The target is large ribosomal subunit protein uL18: MAAKRLTGRLRRKRRVRQKVQGTEGRPRLTVYRSLNHIYAQVINDRTGQTLAAASTLSKELQGKLKATGNSGAAQAVGELVAQKALERGIKKVVFDRNGFLYHGRIKKLAEAARQKGLEF

The starting design is a 70-residue minibinder: QEEDDENLSPEARRRRNRRILRELRRELRNAKKPEEREIIIFMFRTMAAEQGPELVRAVERVIEEERRLQ

The predicted pose of the binder on its target:
């Protein structure tokens, strides 16, 4: 009820049948790619709470990336967001590509998160 | 005691925070759609909350400034 009402206004014009939704027991790992950075977060859609987040701007990655817009950066972000989620006891997620195609940087991020121990 | 080594010194933390705020302004100015701006704002707020109240206040100040410049 509450989670649905919280997001209802934003969903009305999207092709929402294709949109991935998290559940209470499996939060949503979603990604966003700008021109300069890659972002990932794990969200409890019922409450709107972000449970874990990582990006090419995360302090844990400072000085470790040669570039922020390539597959190596995407791998690092996937590892970091997975590490943070696992530290909070989150193992199972639903992966949301956020409209990006599953290849390249998005695929690399997802593969790294799985390899670190997230299930999706 | 002086060696409290502040490899994480307040000054170094302030320099990192300034870089983060510069990137926030850049990302907000490059985002064309409201949805993209909201994602960026959310991610920077989340990162700031993990790092401390000083960065939280600065991030909120930048967000408000950029909204007024629309």
């Amino acid at each position: 009820m509450a989670a649905k009402r919280l997001t209802g206004r934003l969903r009305r014009k999207r092709r929402v049948r294709q949109k991935v939704q998290g559940t209470e027991g499996r939060p949503r790992l979603t990604v966003y790619r700008s021109l300069n950075h890659i972002y990932a977060q794990v969200i409890n859609d019922r409450t709107g709470q972000t449970l874990a987040a990582a990006s090419t701007l995360s302090k844990e990655l400072q000085g470790k990336l040669k570039a922020t817009g390539n597959s190596g950066a995407a791998q690092a972000v996937g590892e970091l967001v997975a590490q943070k989620a696992l530290e909070r006891g989150i193992k199972k997620v639903v992966f949301d590509r956020n409209g990006f195609l599953y290849h390249g940087r998005i695929k690399k991020l997802a593969e790294a998160a799985r390899q670190k121990g997230l299930e999706f | 005691q002086e060696e409290d080594d502040e490899n994480l010194s307040p000054e170094a933390r302030r320099r990192r925070n300034r870089r983060i705020l510069r990137e926030l302004r850049r990302e907000l100015r490059n985002a064309k759609k409201p949805e993209e701006r909201e994602i960026i704002i959310f991610m920077f707020r989340t990162m700031a909350a993990e790092q401390g109240p000083e960065l939280v206040r600065a991030v909120e100040r930048v967000i408000e400034e950029e909204r007024r410049l629309q």

The site is a stretch of the target's β-sheet carrying Tyr32, Tyr39 and Gln41, bordered by loops that contribute Ser34, His37, Leu57 and Asn98. The binder's first helix makes hydrogen bonds there through Glu23 and Glu27, while its second helix lays a mostly hydrophobic face over the two tyrosines and Leu57 of the target. All structures and binding effects below are computed, and would need experiments to confirm them.

## Round 1: Glu36 to Asp, Gln51 to Arg

Each round is compared with the parent sequence, meaning the best design so far, which here is the starting design. In the binder's second helix, Glu36 rests against target Tyr32 and Gln51 against target Lys59. With the two changed to Asp and Arg, predicted binding goes up sharply, and this variant becomes the parent sequence.

Asp36 keeps the Tyr32 contact and adds a hydrogen bond to target Asn98, while Arg51 only grazes target Gln62. The binder also shifts: its Glu35 gains a salt bridge with target Arg28, though it nears the like-charged target Asp96, and its Ile39 moves from target Tyr32 to Tyr39. The new polar contacts plausibly help, but neither mutation can be credited alone.

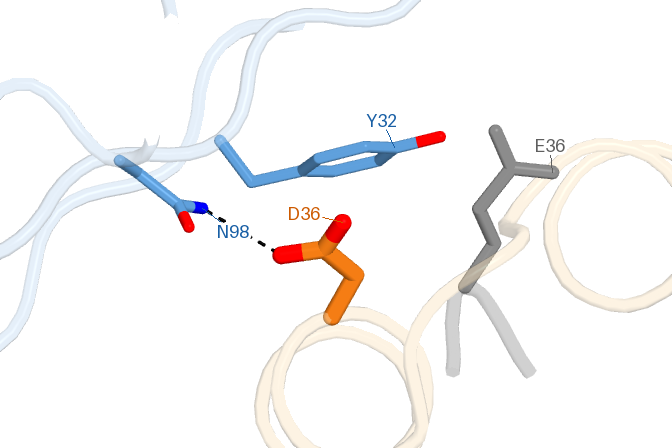
Glu36 to Asp beside target Tyr32 and Asn98, with the old side chain in gray, the new one in orange and target residues in blue. These views use one predicted model apiece and draw its polar contacts as dashes; a bond that most other predictions lack is treated as absent in the text.

## Round 2: Glu27 to Asp, Lys33 to Arg

Binder Glu27 hydrogen-bonds to target Ser34 and Tyr39 and leans on His37. Lys33, in the loop between the binder's first two helices, hydrogen-bonds to target Asn98. The binder with both mutations is a weaker predicted hit than the parent sequence.

Both new residues preserve those hydrogen bonds, but the shorter Asp27 loses the packing against His37. Since the second helix gains some packing, the contacts don't clearly explain the drop, and either mutation could contribute.

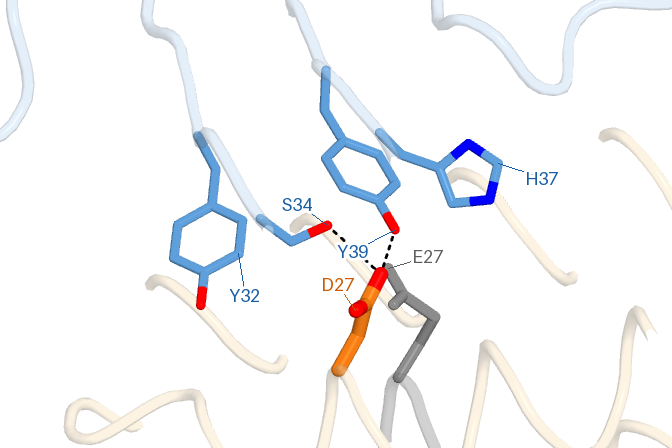
Glu27 to Asp with target Tyr32, Ser34, His37 and Tyr39.

## Round 3: Glu27 to Gln

This mutation keeps the length of the binder side chain that reaches target Ser34, His37 and Tyr39, but removes its charge. In the Gln27 variant, the binder's modelled hold on the target is far weaker.

The binder can no longer be placed reliably, so there are no new contacts to read. A likely reason is that a carboxylate accepts hydrogen bonds from the serine and tyrosine hydroxyls better than a neutral amide does.

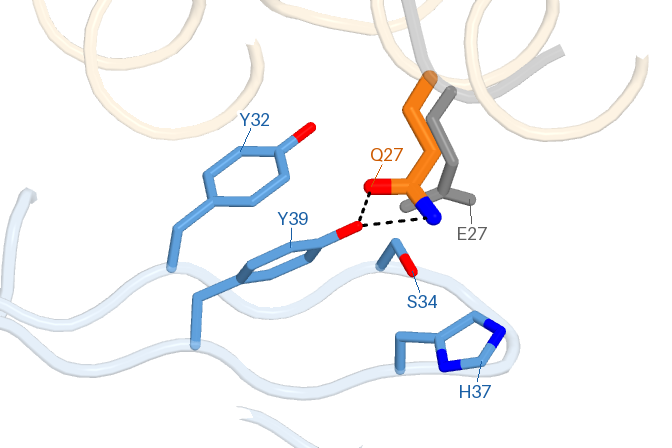
Glu27 to Gln with target Tyr32, Ser34, His37 and Tyr39.

## Round 4: Met43 to Lys

Met43, on the binder's second helix, lies across target Tyr39, Ala53, Ala54 and Ser55. With lysine there, computed binding goes down steeply.

Lys43 retains only the Tyr39 contact, and the binder docks differently. Burying a charge against this uncharged patch probably costs too much, because the lysine must shed water without gaining an acidic partner.

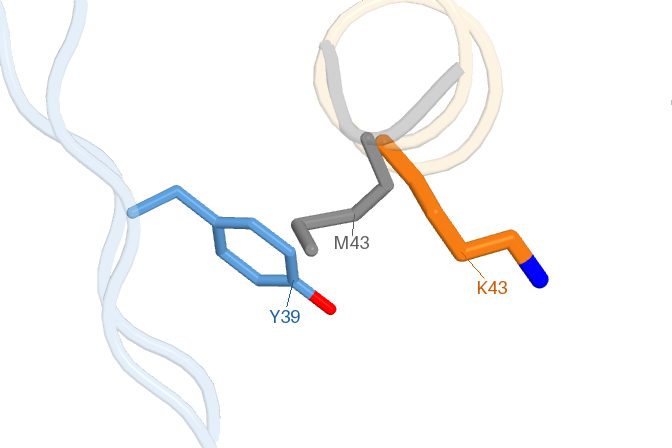
Met43 to Lys near target Tyr39, with the old binder laid onto the new pose.

## Round 5: Asp36 to Leu

Binder Asp36 sits against target Tyr32 and hydrogen-bonds to target Asn98. The binder with leucine in its place is predicted to be a much weaker hit than the parent sequence.

Leu36 still touches Tyr32, but its side chain cannot hydrogen-bond. Leucine and aspartate have similar shapes, which suggests that the polar link to Asn98 is what matters here.

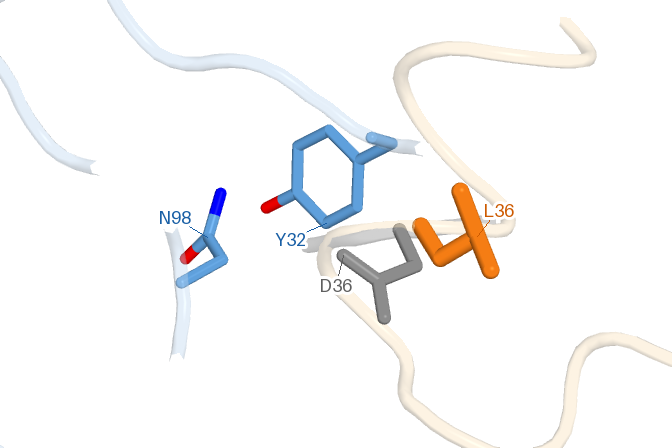
Asp36 to Leu with target Tyr32 and Asn98.

## Round 6: Arg26 to Gln

Arg26, on the binder's first helix, just brushes target Asn36. In the Gln26 variant, the predicted hold on the target is essentially unchanged.

Glutamine makes the same glancing contact, and binder Met43 loses touch with target Ala53 at no evident cost. The positive charge at this edge position appears dispensable.

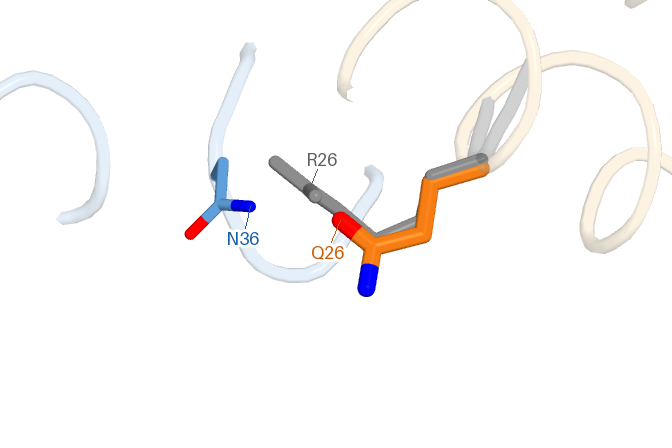
Arg26 to Gln next to target Asn36.

## Round 7: Glu27 to Leu, Met43 to Lys

This pair alters both helices, replacing binder Glu27, which bonds to target Ser34 and Tyr39, and binder Met43, which covers target Tyr39 and Ala53 through Ser55. Predicted binding falls a long way.

The binder adopts another pose, where Leu27 has no lasting contact and Lys43 meets only Tyr39. Lys43 is already very damaging alone, so this round says little about the separate cost of Leu27.

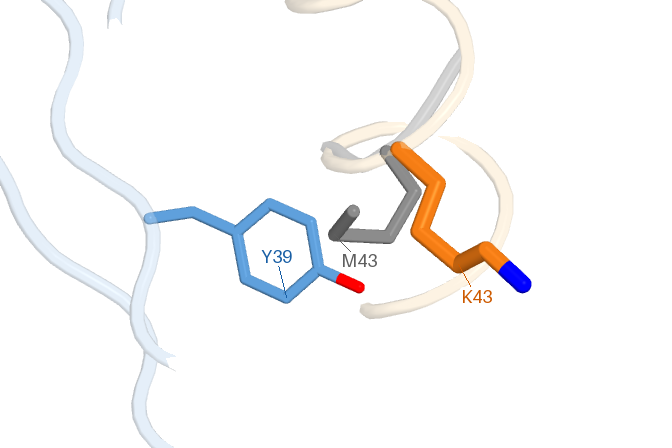
Met43 to Lys and target Tyr39, with the old binder superimposed on the new pose.

## Round 8: Glu27 to Tyr

Here an aromatic ring replaces the binder carboxylate that sits among target Ser34, His37 and Tyr39. The Tyr27 binder comes out as a far weaker computed hit than the parent sequence.

No trustworthy docking emerges. Tyrosine can hydrogen-bond, but a bulky, neutral side chain is presumably a poor substitute for an acid that serves two hydroxyls.

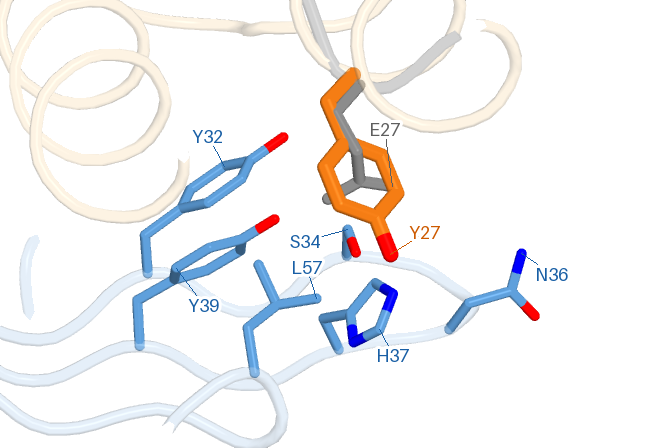
Glu27 to Tyr, laid onto the earlier design's pose, with target Tyr32, Ser34, Asn36, His37, Tyr39 and Leu57.

## Round 9: Arg26 to Tyr

Tyrosine now replaces binder Arg26, whose only contact is a faint one with target Asn36. This variant's modelled hold on the target is about the same as that of the parent sequence.

Tyr26 skims target Leu35 and Asn36 without settling against either. Arginine, glutamine and tyrosine all fare alike, probably because the position is too peripheral to matter much.

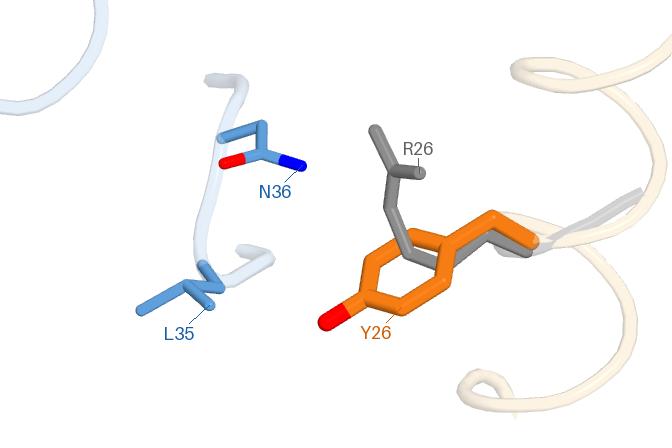
Arg26 to Tyr with target Leu35 and Asn36.

## Round 10: Ile41 to Ser

Ile41 is on the binder's second helix and makes no consistent contact with the target. On changing it to serine, predicted binding goes up, and Ser41 joins the parent sequence.

Serine makes no lasting contact either, but its neighbors gain some. Binder Ile39 now packs against target Tyr32 and forms a backbone hydrogen bond to target Gln41, which binder Phe42 also reaches. The effect seems indirect, perhaps because a smaller side chain lets the helix seat itself a little differently.

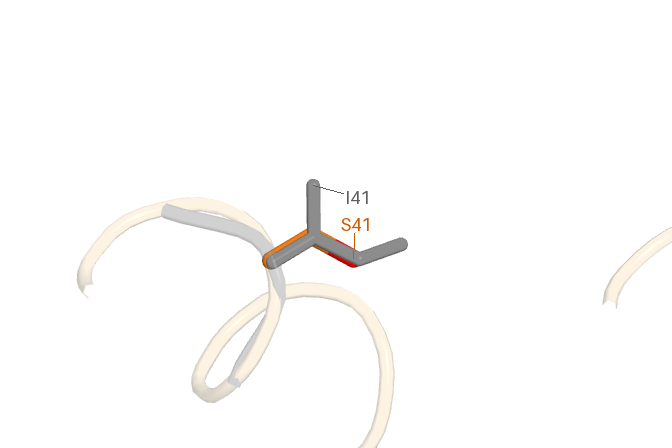
Ile41 to Ser, with no target residue close enough to be drawn.

## Round 11: Met43 to Ala

This mutation trims binder Met43, which spans target Tyr39, Ala53, Ala54 and Ser55, down to a methyl group. The binder with Ala43 is a stronger predicted hit than the parent sequence and takes its place.

Ala43 touches only Tyr39, and the backbone bond from binder Ile39 to target Gln41 disappears, so the contacts alone don't explain the gain. Taken with the lysine result, it suggests that the helix comes close to the sheet here and prefers a small, nonpolar residue.

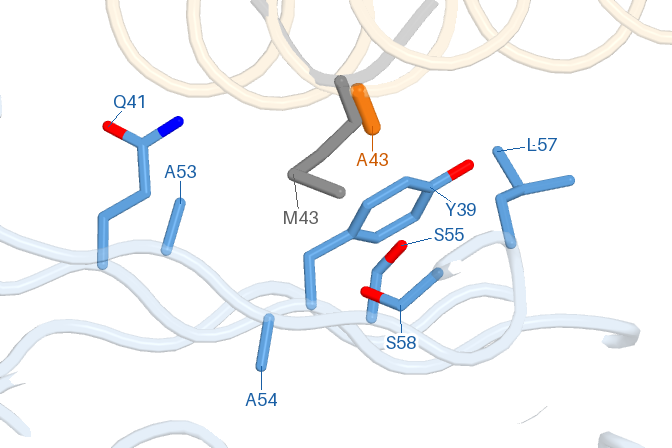
Met43 to Ala with target Tyr39, Gln41, Ala53, Ala54, Ser55, Leu57 and Ser58.

## Round 12: Ile40 to Thr, Phe44 to Leu

These binder residues lie one helical turn apart, Ile40 against target Tyr32 and Tyr39, and Phe44 against target Leu57. In the double variant, the computed hold on the target is weaker.

Thr40 and Leu44 hardly reach those same partners. Binder Asn30 gains a backbone hydrogen bond to target Tyr32, while binder Glu50 ends up near target Glu60, another acid. Thinner hydrophobic packing is the likely cost, though it can't be apportioned between the mutations.

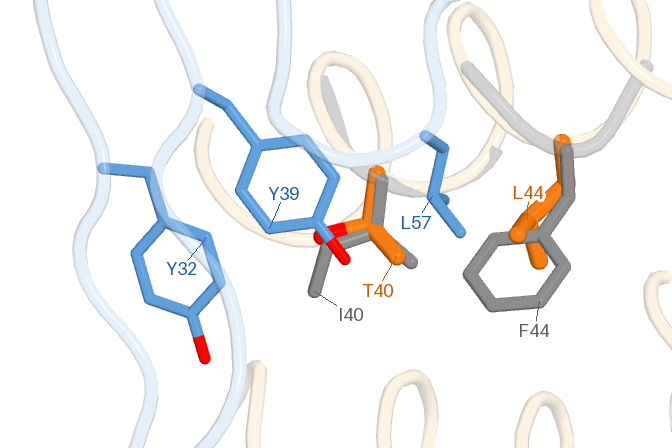
Ile40 to Thr and Phe44 to Leu with target Tyr32, Tyr39 and Leu57.

## Round 13: Glu27 to Lys, Asn30 to Trp

On the binder's first helix, Glu27 bonds to target Ser34 and Tyr39, and Asn30 lightly touches target Tyr32. With lysine and tryptophan substituted, expected binding drops sharply.

The binder sits differently, and neither new residue engages the target consistently. Reversing the charge at position 27 would fit the earlier losses there, but the bulky tryptophan may contribute too.

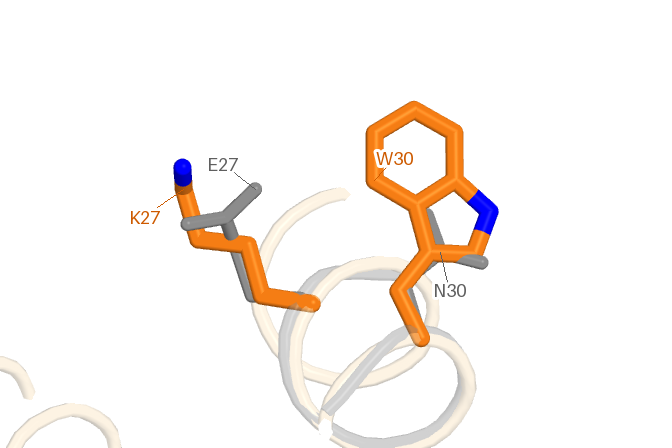
Glu27 to Lys and Asn30 to Trp, with the old binder laid onto the new pose and no target residue near enough to draw.

## Round 14: Phe44 to Tyr

This adds a hydroxyl to the binder ring that rests on target Leu57. The Tyr44 binder is predicted to be a comparable hit to the parent sequence, which keeps Phe44.

Tyr44 maintains the Leu57 contact, although binder Glu23 loses its hydrogen bond to target His37. The shared ring probably does the work, with the hydroxyl adding nothing overall.

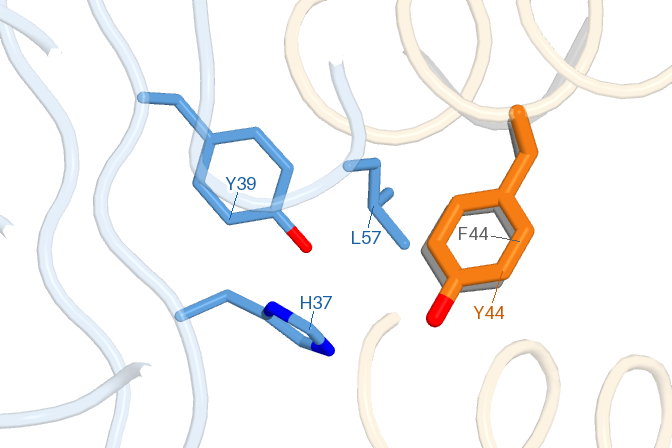
Phe44 to Tyr with target His37, Tyr39 and Leu57.

## Round 15: Lys33 to Glu, Asp36 to Asn

Binder Lys33 and Asp36 both hydrogen-bond to target Asn98, and Asp36 also lies against target Tyr32. With both mutated, the modelled hold is about unchanged, and neither mutation is kept.

Glu33 trades Asn98 for a salt bridge with target Arg15, while Asn36 preserves both of the aspartate's contacts. Position 36 may need a short hydrogen-bonding group more than a charge, although the new salt bridge could be masking a loss.

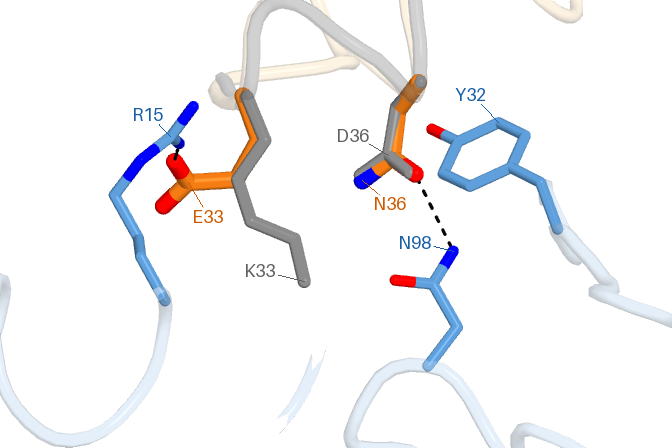
Asp36 to Asn and Lys33 to Glu with target Arg15, Tyr32 and Asn98.

## Round 16: Glu27 to Asp

Binder Glu27, still bonded to target Ser34 and Tyr39 and resting on His37, is now shortened with no accompanying mutation. Predicted binding stays put, and the parent sequence retains Glu27.

Asp27 holds both hydrogen bonds and gives up His37, with some packing rearranged along the second helix. The carboxylate thus seems more important than the chain length. This casts some suspicion on Arg33 in round 2, though the parent sequence there is different.

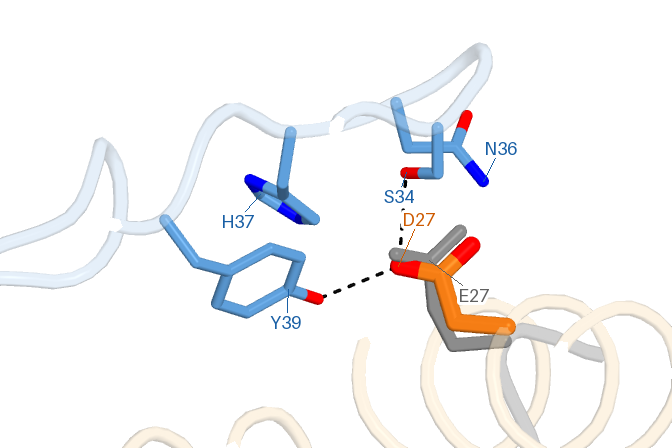
Glu27 to Asp with target Ser34, Asn36, His37 and Tyr39.

## Round 17: Ile40 to Val

Binder Ile40, which contacts target Tyr32 and Tyr39, loses one carbon. The Val40 binder is a computed hit on a par with the parent sequence, so Ile40 stays.

Valine still meets both rings, and binder Lys33 picks up a hydrogen bond to the backbone of target Asn98. A slightly smaller branched, hydrophobic side chain appears sufficient.

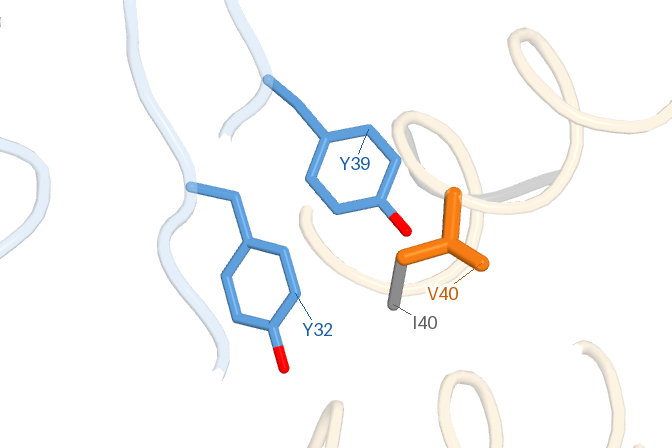
Ile40 to Val with target Tyr32 and Tyr39.

## Round 18: Glu38 to Arg

Glu38, on the binder's second helix, has only marginal contact with target Gln41. In the Arg38 variant, the predicted hold is much the same, and the parent sequence stands.

Arginine is just as loosely associated with Gln41. Tolerance of a charge reversal suggests that this side chain mostly faces solvent.

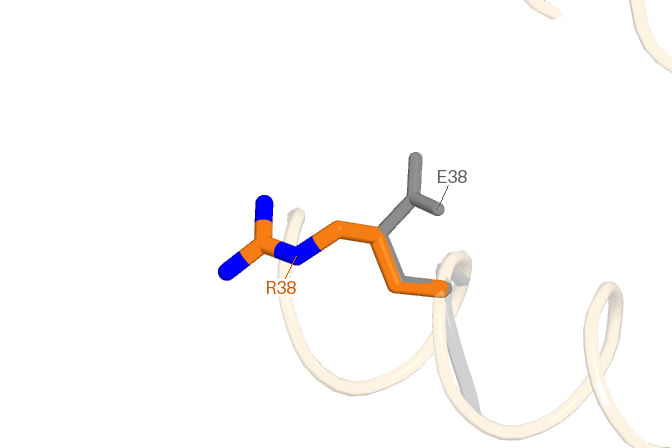
Glu38 to Arg, with no target residue close enough to be shown.

## Round 19: Ala31 to Glu, Asp36 to Gly

Ala31, in the binder's loop, and binder Asp36 both lie against target Tyr32, with Asp36 also bonded to target Asn98. With this pair of mutations, computed binding goes down heavily.

Glu31 keeps the packing and adds a hydrogen bond to Tyr32, but Gly36 scarcely reaches the ring, and both it and binder Lys33 lose Asn98. That loss echoes round 5 and is a plausible cause, although glycine may also loosen the helix and Glu31 may have its own cost.

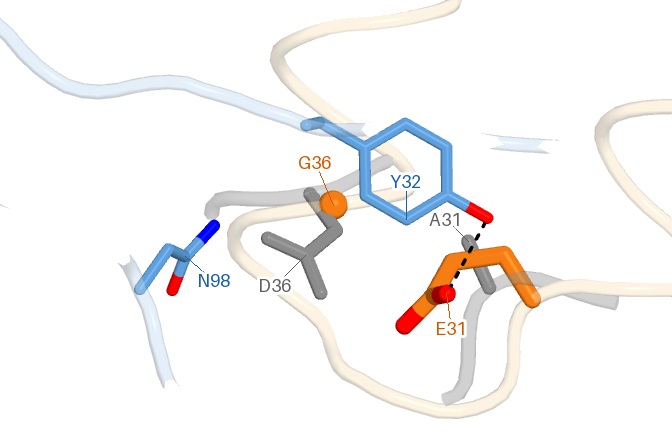
Asp36 to Gly and Ala31 to Glu with target Tyr32 and Asn98.

## The best design and what the target wants

The best design comes from round 11 and carries Glu36 to Asp, Ile41 to Ser, Met43 to Ala and Gln51 to Arg. It is predicted to bind far better than the start, with a confidently modelled interface.

Its sequence is: QEEDDENLSPEARRRRNRRILRELRRELRNAKKPEDREIISFAFRTMAAERGPELVRAVERVIEEERRLQ

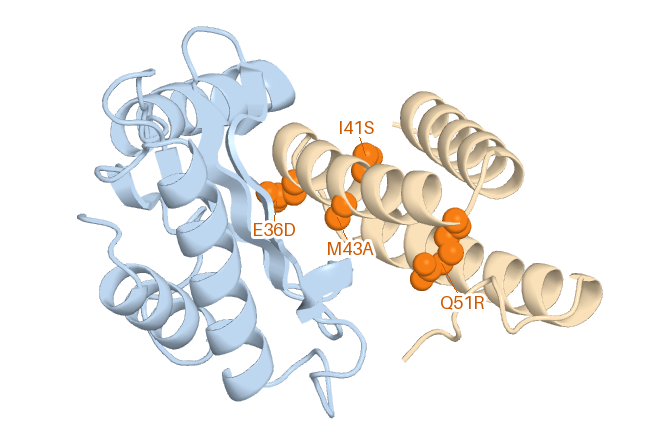
The whole final complex, with the target in pale blue, the binder in pale orange and side chains that differ from the start as orange spheres.

The predictions favor two polar anchors on the binder. One is a carboxylate at position 27, Glu or Asp, bonded to target Ser34 and Tyr39. The other is a short polar residue at position 36, Asp or possibly Asn, that rests on target Tyr32 and bonds to Asn98. Supporting links run from binder Glu23, Lys33 and Glu35 to target His37, Asn98 and Arg28, respectively.

Alongside these, the favored design has a hydrophobic face on its second helix. Binder Ile39 and an Ile or Val at 40 cover the two target tyrosines, Phe42 lies on target Thr50 and Ala53, and a Phe or Tyr at 44 meets target Leu57. Alanine is preferred over methionine at binder position 43, and serine over isoleucine at 41, while positions 26 and 38 look permissive.

The predictions argue against removing the acid at binder position 27, burying a lysine at 43, giving up the hydrogen bond from 36 to target Asn98, or thinning the packing at 40 and 44 together.